# A minibinder for a Korravirus PSP1 C-terminal domain protein

Our target is a PSP1 C-terminal domain-containing protein from Korravirus.

Here is its sequence, which may be just one domain: MTTTVDVHYEDGSGRSYAFKTTIPGLVEGDAVLVKDRSGIHVAAVVRSPSLTPGKATAWAFQKVDLEAIERCERHERIYQQIKAKVAEKQTLDLAYQLAEQDPEMMQLIEELNK

And here is our starting design, a 75-residue minibinder: SEVDEIEDIFQAFLQDPDFDLEEAFAGNDLIDEVVEAMGKESPDELVDYLVEQYGLAQAIDMILDKAEEIEEERQ

A model of the two together, with the target as the first chain:
Amino acid sequence: MTTTVDVHYEDGSGRSYAFKTTIPGLVEGDAVLVKDRSGIHVAAVVRSPSLTPGKATAWAFQKVDLEAIERCERHERIYQQIKAKVAEKQTLDLAYQLAEQDPEMMQLIEELNK
Amino acid sequence: SEVDEIEDIFQAFLQDPDFDLEEAFAGNDLIDEVVEAMGKESPDELVDYLVEQYGLAQAIDMILDKAEEIEEERQ
């Protein structure tokens, strides 16, 4: 359903501008993308619905995912941890294979387990 | 008031690429004073100048701030 919001442009001075939206559940502080005659801009929701809905003709069309970068960084950290654990196990499995015919390798493994 | 009229016009202008700013401001003496005070000859010229330097939302804010200043001085 179409409703309206008042926003402050990220790079503006704090005047409110009314936009149409179909994004459900917008609250004060949410970041949205708006399209105006000069392009696409980031703006912060300051009221939902707008106090002047009749002025809203253009659209706030996308909610900004402010946590996306943090989520990507967390997934990358987890992946690196998994990769390191897999490499450690592969290294140890190979070391135990080689130790069957290499007493020096067997000694190293015995020292590691101490 | 004339400041409210200017604000309403810019709200429409901001959201409609085909909006005729000069036609909308016809007969508004306050915008003419703002344009002159900021060293330009027409609303279109002033807006183009400020938008190029500051972007649309800030240009509108600057014009409205000047309009409010002039309105206050008229008292």

The site on the target includes the strand residues Tyr9, Tyr17, Ala18, Phe19 and Asp36. Loops contribute Asp11 through Ser16, Arg37, Ser38 and Ala56 through Ala58, and a helix supplies Lys55. The binder meets this surface mainly with its first and fifth helices.

Each mutant is made from the best design so far and compared with it. Every structure and outcome we discuss is computed, and none has been confirmed by experiment.

## Around the target's arginines

We begin with F13Y+D65K. The binder's Phe13, in helix 1, rests against target Arg37 and hydrogen-bonds to it through the backbone. Its Asp65, in helix 5, forms a salt bridge with target Arg15.

In this mutant, predicted binding is stronger than in the starting design, so we keep both mutations. Tyr13 preserves the Arg37 contacts, while Lys65 only grazes Arg15, and binder Asp61 loses hydrogen bonds. These contacts do not explain the gain.

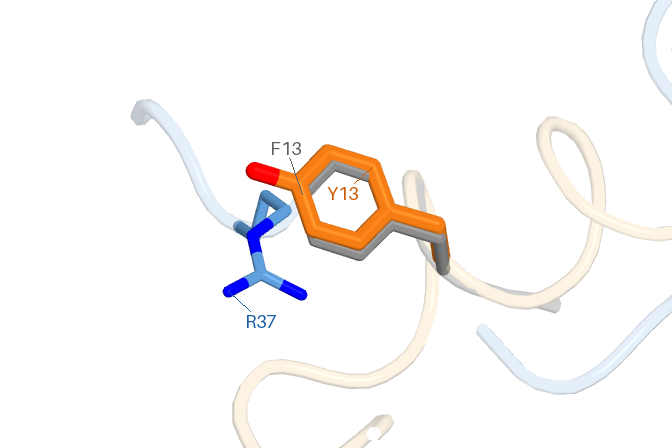
F13Y beside target Arg37, with the old side chain gray, the new one orange and the target blue. Dashes in these pictures mark polar contacts in a single prediction; only those that persist from model to model count as bonds in the text.

Consider I60L+K65D+K66L, all in helix 5. The binder's Ile60 and Lys65 just brush target Tyr17 and Arg15, respectively, and its Lys66 has no lasting contact.

Relative to the best design so far, predicted affinity is raised, and all three mutations go forward. The restored Asp65 regains its salt bridge and hydrogen-bonds to target Ser13, while Leu60 and Leu66 remain peripheral. An acid plausibly suits Arg15 better than a lysine does, though the leucines may also contribute.

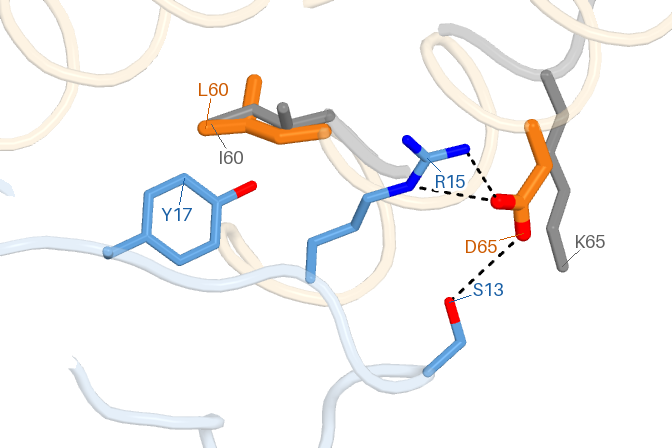
K65D and I60L with target Ser13, Arg15 and Tyr17.

## The aromatic strands and their neighbors

Next comes Y13D+A57V. The binder's Tyr13 lies against target Arg37, and its Ala57, in helix 5, against target Tyr9.

Built from the best design so far, this mutant is predicted to be the weaker binder, and we leave it behind. Asp13 gains a salt bridge to Arg37 and Val57 still touches Tyr9, but binder Asp16 and Pro17 lose their backbone hydrogen bonds to Arg37. Either mutation may shift the fit enough to outweigh the new charge pair.

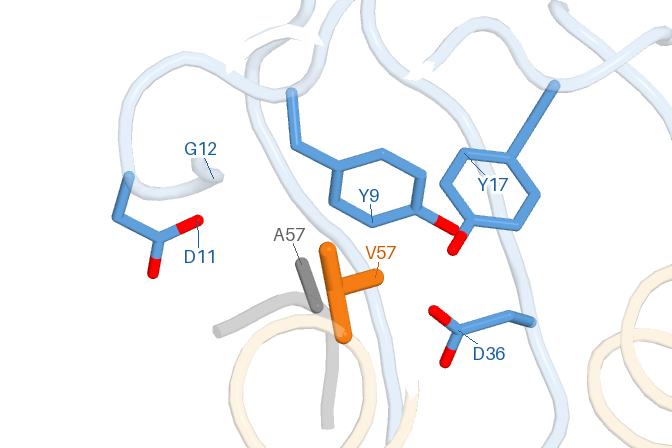
A57V among target Tyr9, Asp11, Gly12, Tyr17 and Asp36.

Now take L14V+D61E. In helix 1, binder Leu14 nestles among target Tyr9, Tyr17, Phe19 and Asp36 and pairs its backbone with that of Arg37. In helix 5, binder Asp61 hydrogen-bonds to target Ser13 and Tyr17 and touches Arg15.

Once these mutations are introduced, the design becomes a far weaker binder in the prediction, so we drop them. It has no reliable placement on the target. Valine's early branching or glutamate's extra length could spoil the fit, but we cannot say which.

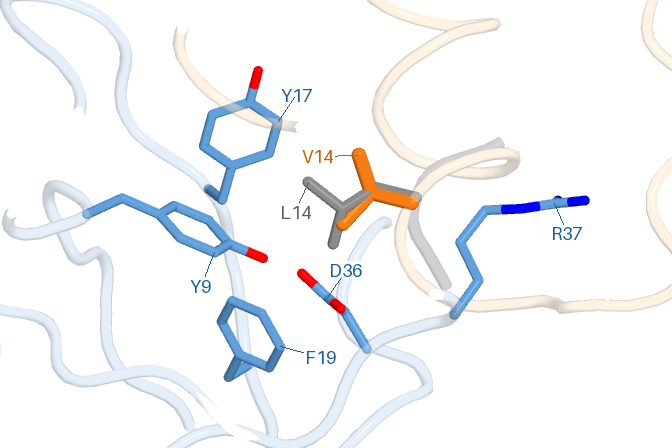
L14V with target Tyr9, Tyr17, Phe19, Asp36 and Arg37.

Q15N shortens a helix 1 side chain by one carbon. Binder Gln15 hydrogen-bonds to the backbone of target Lys55, Thr57 and Ala58, and to the Thr57 side chain.

When evaluated, this mutation greatly hurts predicted binding, and Gln15 stays. No dependable complex emerges. Since asparagine offers the same amide, glutamine's reach probably matters.

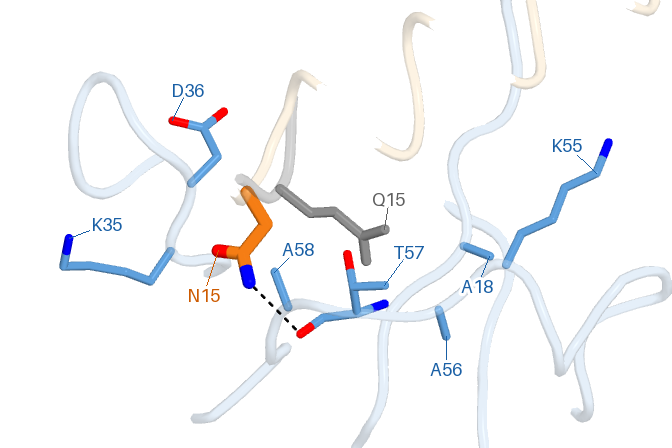
Q15N near target Ala18, Lys55, Ala56, Thr57 and Ala58.

Q11F+L56T changes both helices. Binder Gln11 touches target Tyr17, Ala18 and Lys55 and hydrogen-bonds to the Ala18 backbone. Binder Leu56 leans on target Asp36, Arg37 and Ser38.

In this mutant, computed binding is about as strong as in the best design so far, which we retain. Phe11 meets target Tyr17 and Phe19, and Thr56 hydrogen-bonds to Asp36 and Ser38, but binder Leu14 loses touch with target Tyr9 and Tyr17. Gains and losses seem to cancel.

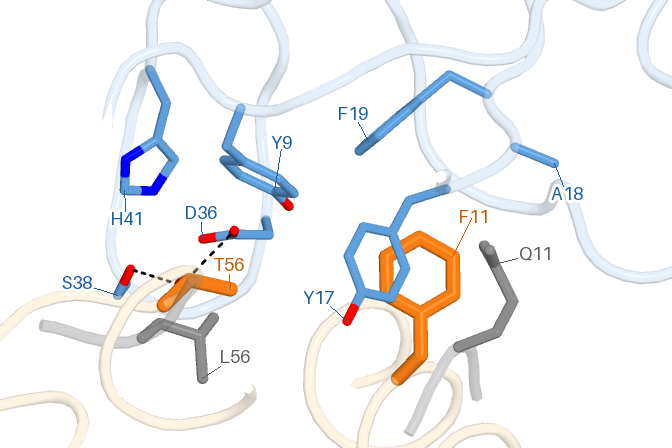
Q11F and L56T with target Tyr9, Tyr17, Phe19, Asp36 and Ser38.

Consider Q15Y+L56E+L60V. The binder's Gln15 bonds to the target backbone around Thr57, its Leu56 lies along target Asp36 through Ser38, and its Leu60 skims target Tyr17.

Predicted affinity is sharply lowered, and we keep none of these. The binding arrangement is too uncertain to read. Tyrosine cannot reproduce glutamine's amide bonds, and glutamate may be repelled by Asp36, but neither effect is isolated.

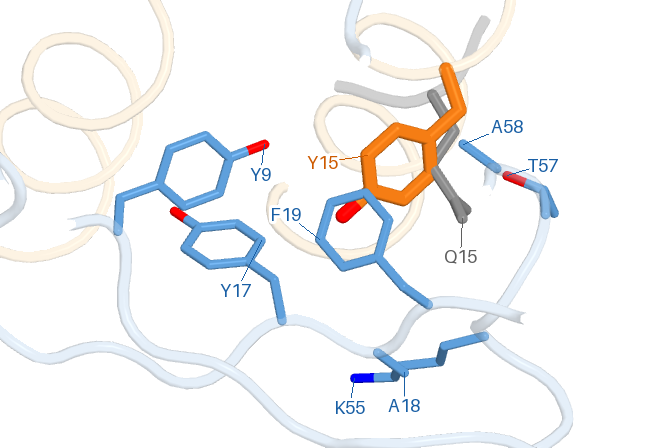
Q15Y with target Ala18, Phe19, Lys55, Thr57 and Ala58.

## Helix 5 against the target's loops

In L56Y+E68N, we replace binder Leu56, beside target Asp36 through Ser38, and binder Glu68, which forms a salt bridge with target Arg15.

This mutant is modelled as much the weaker binder and is set aside. It finds no convincing position on the target. A bulky ring might crowd the loop, and removing the acid might cost attraction to Arg15.

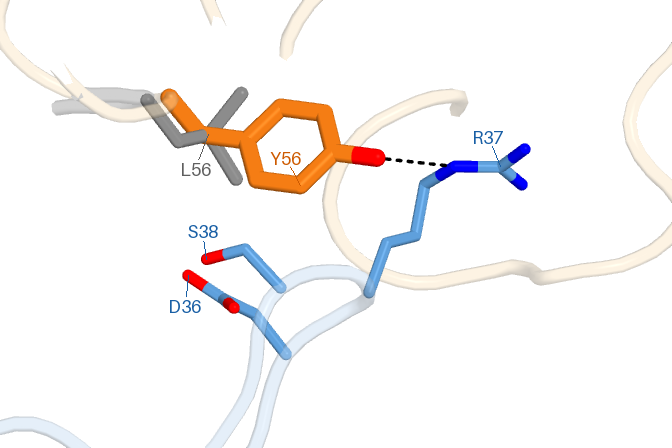
L56Y beside target Asp36, Arg37 and Ser38.

Q58A trims binder Gln58, which makes only glancing contact with target Asp11, Gly12 and Ser13.

Once it is introduced, the design becomes a tighter binder by prediction, and we carry it forward. The alanine scarcely reaches Asp11 and Gly12, and binder Asp61 loses a hydrogen bond to Ser13, so the contacts offer no explanation. Perhaps alanine steadies the helix while removing a flexible side chain that contributes little.

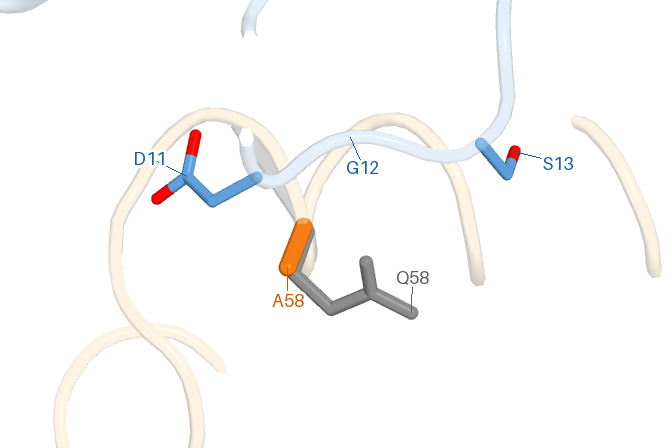
Q58A facing target Asp11, Gly12 and Ser13.

## Both helices around the target's Tyr17

Now we try L14N+L64A. Binder Leu14 sits among target Tyr9, Tyr17, Phe19 and Asp36. Binder Leu64, in helix 5, touches target Arg15 and hydrogen-bonds to it through the backbone.

On evaluation, the pair helps predicted binding, and both are kept. Asn14 hydrogen-bonds to Tyr9 while retaining contact with Tyr17 and the backbone pairing with target Arg37. Ala64 preserves the Arg15 contacts, and binder Gln15 shifts toward target Ala18 and Phe19. A small amide may suit tyrosine's hydroxyl, although the credit belongs to the pair.

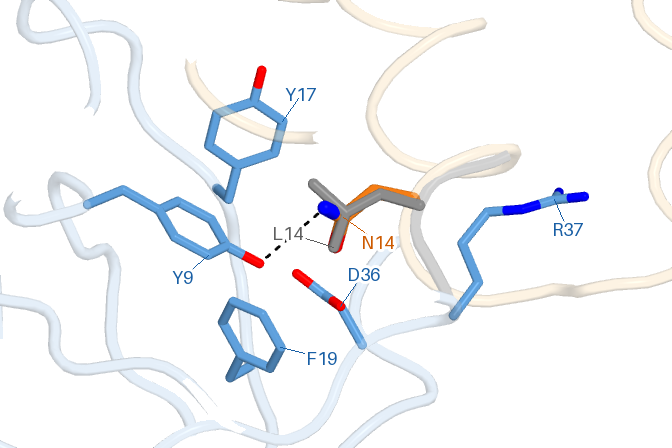
L14N with target Tyr9, Tyr17, Phe19, Asp36 and Arg37.

Q11I+N14Y+D61W replaces three hydrogen-bonding binder residues. Gln11 bonds to the backbone of target Ala18 and Lys55, Asn14 to target Tyr9, and Asp61 to target Ser13 and Tyr17.

In this mutant, modelled binding is far weaker than in the best design so far, and we discard it. We have no trustworthy structure, but lost hydrogen bonds and crowding by two large rings are plausible causes.

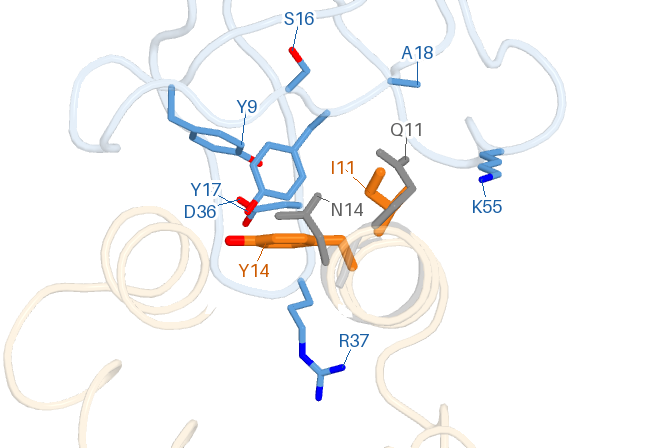
Q11I and N14Y laid onto the earlier design's pose, near target Tyr9, Tyr17, Ala18 and Lys55.

Consider Q11L+D61I. Again, binder Gln11 engages target Ala18 and Lys55, and binder Asp61 engages target Ser13, Arg15 and Tyr17.

Expected affinity is greatly lowered, so neither mutation stays. The mutant cannot be placed with confidence. Both side chains lose their ability to hydrogen-bond. Since phenylalanine is tolerated at position 11 alongside L56T, suspicion leans toward position 61.

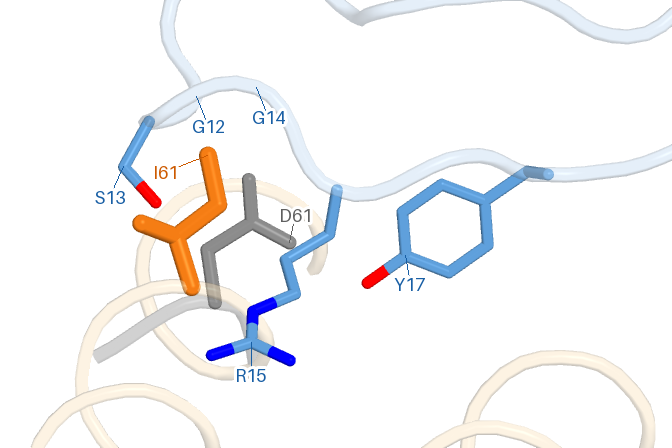
D61I laid onto the earlier design's pose, beside target Ser13, Arg15 and Tyr17.

## The loops and the target's Lys55

Next is A58S+E68K. The binder's Ala58 lightly touches target Asp11 and Gly12, and its Glu68 pairs with target Arg15.

Built from the best design so far, this mutant is predicted to be the weaker binder, and we pass over it. Ser58 gains a hydrogen bond to the Asp11 backbone, but Lys68 hardly contacts Arg15. Reversing that charge probably costs more than the new bond returns, though serine may also weaken the helix.

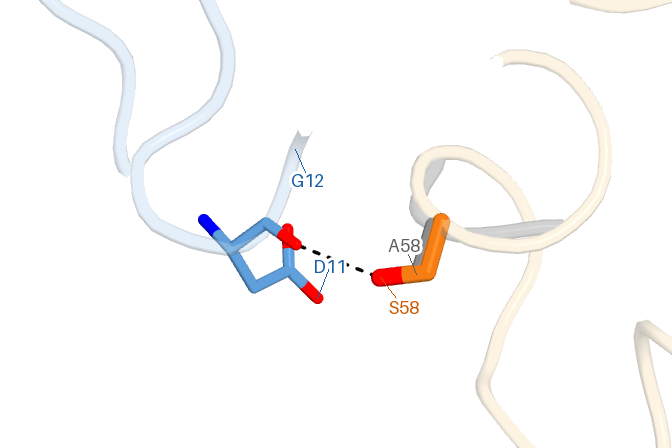
A58S next to target Asp11 and Gly12.

L56K puts a positive charge where binder Leu56 rests against target Asp36, Arg37 and Ser38.

With this mutation, the design becomes a much weaker binder in the computation, so leucine remains. No reliable arrangement appears. Lysine may be too long for this spot or repelled by Arg37, despite the nearby Asp36.

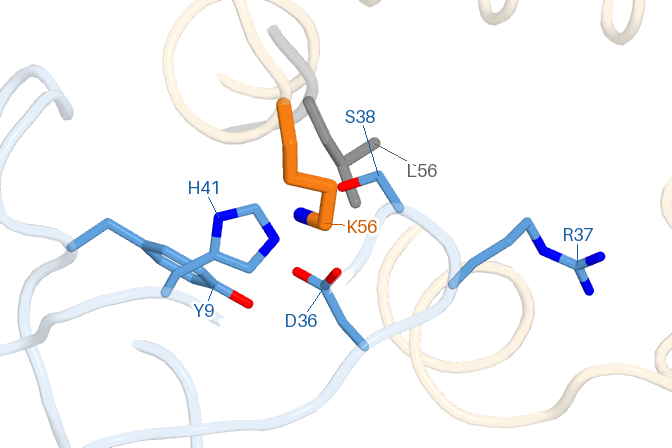
L56K with target Tyr9, Asp36, Arg37, Ser38 and His41.

Q15A removes the amide of binder Gln15, which now hydrogen-bonds to target Ala18, Thr57 and Ala58 and touches Phe19.

Evaluated alone, it severely hurts predicted binding and is dropped. The binder's position becomes uncertain. Together with Q15N, this suggests that the site needs both the amide and the length to deliver it.

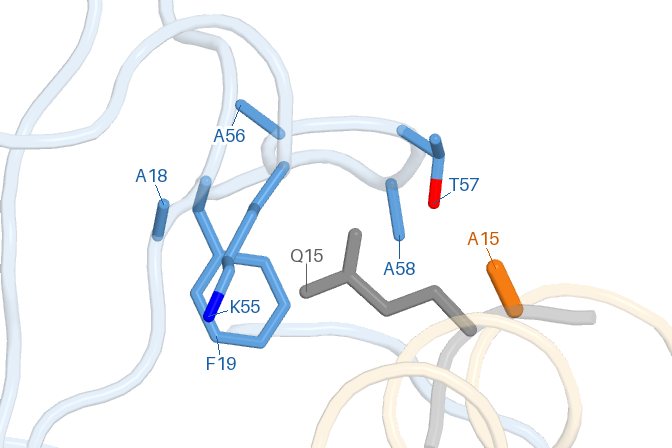
Q15A near target Ala18, Phe19, Thr57 and Ala58.

Q11I+N14V changes binder Gln11, bonded to the backbone of target Ala18 and Lys55, and binder Asn14, bonded to target Tyr9.

In this mutant, predicted binding is far weaker, and we keep neither mutation. There is no credible complex to inspect. Both side chains give up hydrogen bonding, and branching close to the backbone may strain helix 1.

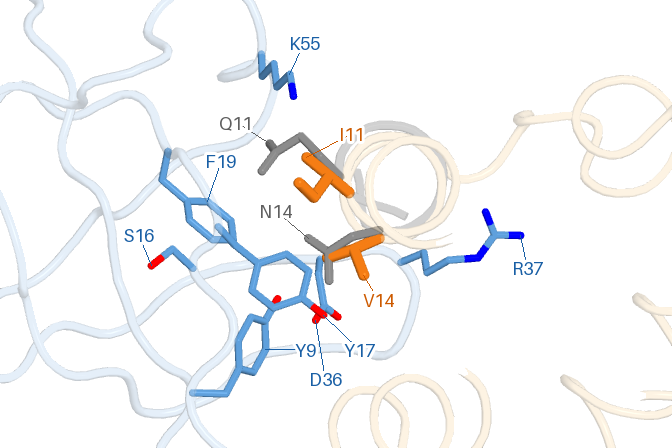
N14V and Q11I with target Tyr9, Tyr17, Phe19, Arg37 and Lys55.

Consider D8S+D61I. Binder Asp8, in helix 1, forms a salt bridge with target Lys55, while binder Asp61 hydrogen-bonds to target Ser13 and Tyr17.

Relative to the best design so far, computed affinity is steeply lowered, and the pair is rejected. The placement is again unreliable. Losing an acid from each helix could loosen both sides of the interface, but we cannot separate their effects.

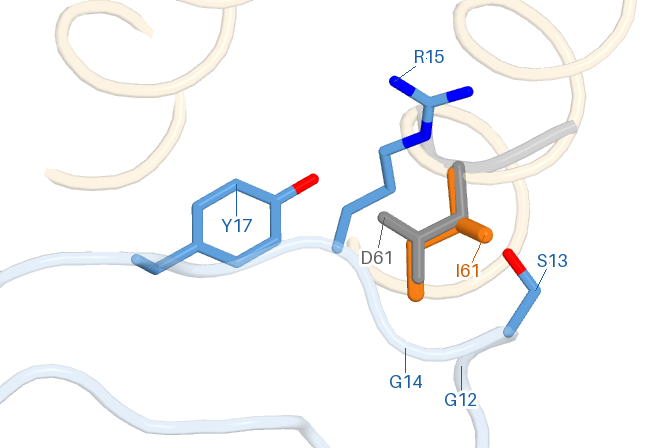
D61I laid onto the earlier design's pose, with target Gly12 through Arg15 and Tyr17.

## The whole interface

The best design overall carries F13Y+L14N+Q58A+I60L+L64A+K66L, with Asp65 back as it began. It is predicted to bind far better than the start, and its modelled interface is confident.

Here is its sequence: SEVDEIEDIFQAYNQDPDFDLEEAFAGNDLIDEVVEAMGKESPDELVDYLVEQYGLAAALDMIADLAEEIEEERQ

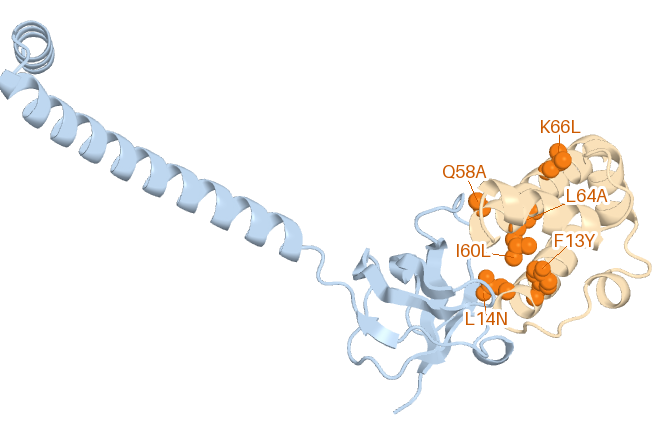
The final complex, with the target pale blue, the binder pale orange and side chains that differ from the start as orange spheres.

So what does this target want? On the binder's helix 1, the predictions most clearly favor Gln15, whose amide reaches the target backbone. They accept leucine at position 14 and favor asparagine, which bonds to target Tyr9, when it comes with Ala64. Binder Asp8 and Gln11 engage target Lys55, and the backbone around binder positions 13 to 17 holds target Arg37.

On helix 5, they favor a modest, uncharged side chain at 56, either leucine or, alongside Q11F, threonine. Alanine is preferred to glutamine at 58. Binder Asp61, Asp65 and Glu68 give target Arg15 an acidic surface to meet. Every mutant replacing Asp61 fares far worse, although each carries other mutations too.

The predictions argue against shortening the binder's Gln15 or placing lysine at 56. More tentatively, because these mutations come in combinations, they discourage tyrosine at 15, valine or tyrosine at 14, isoleucine or leucine at 11, glutamate or tyrosine at 56, and giving up the acid at 61 or 68.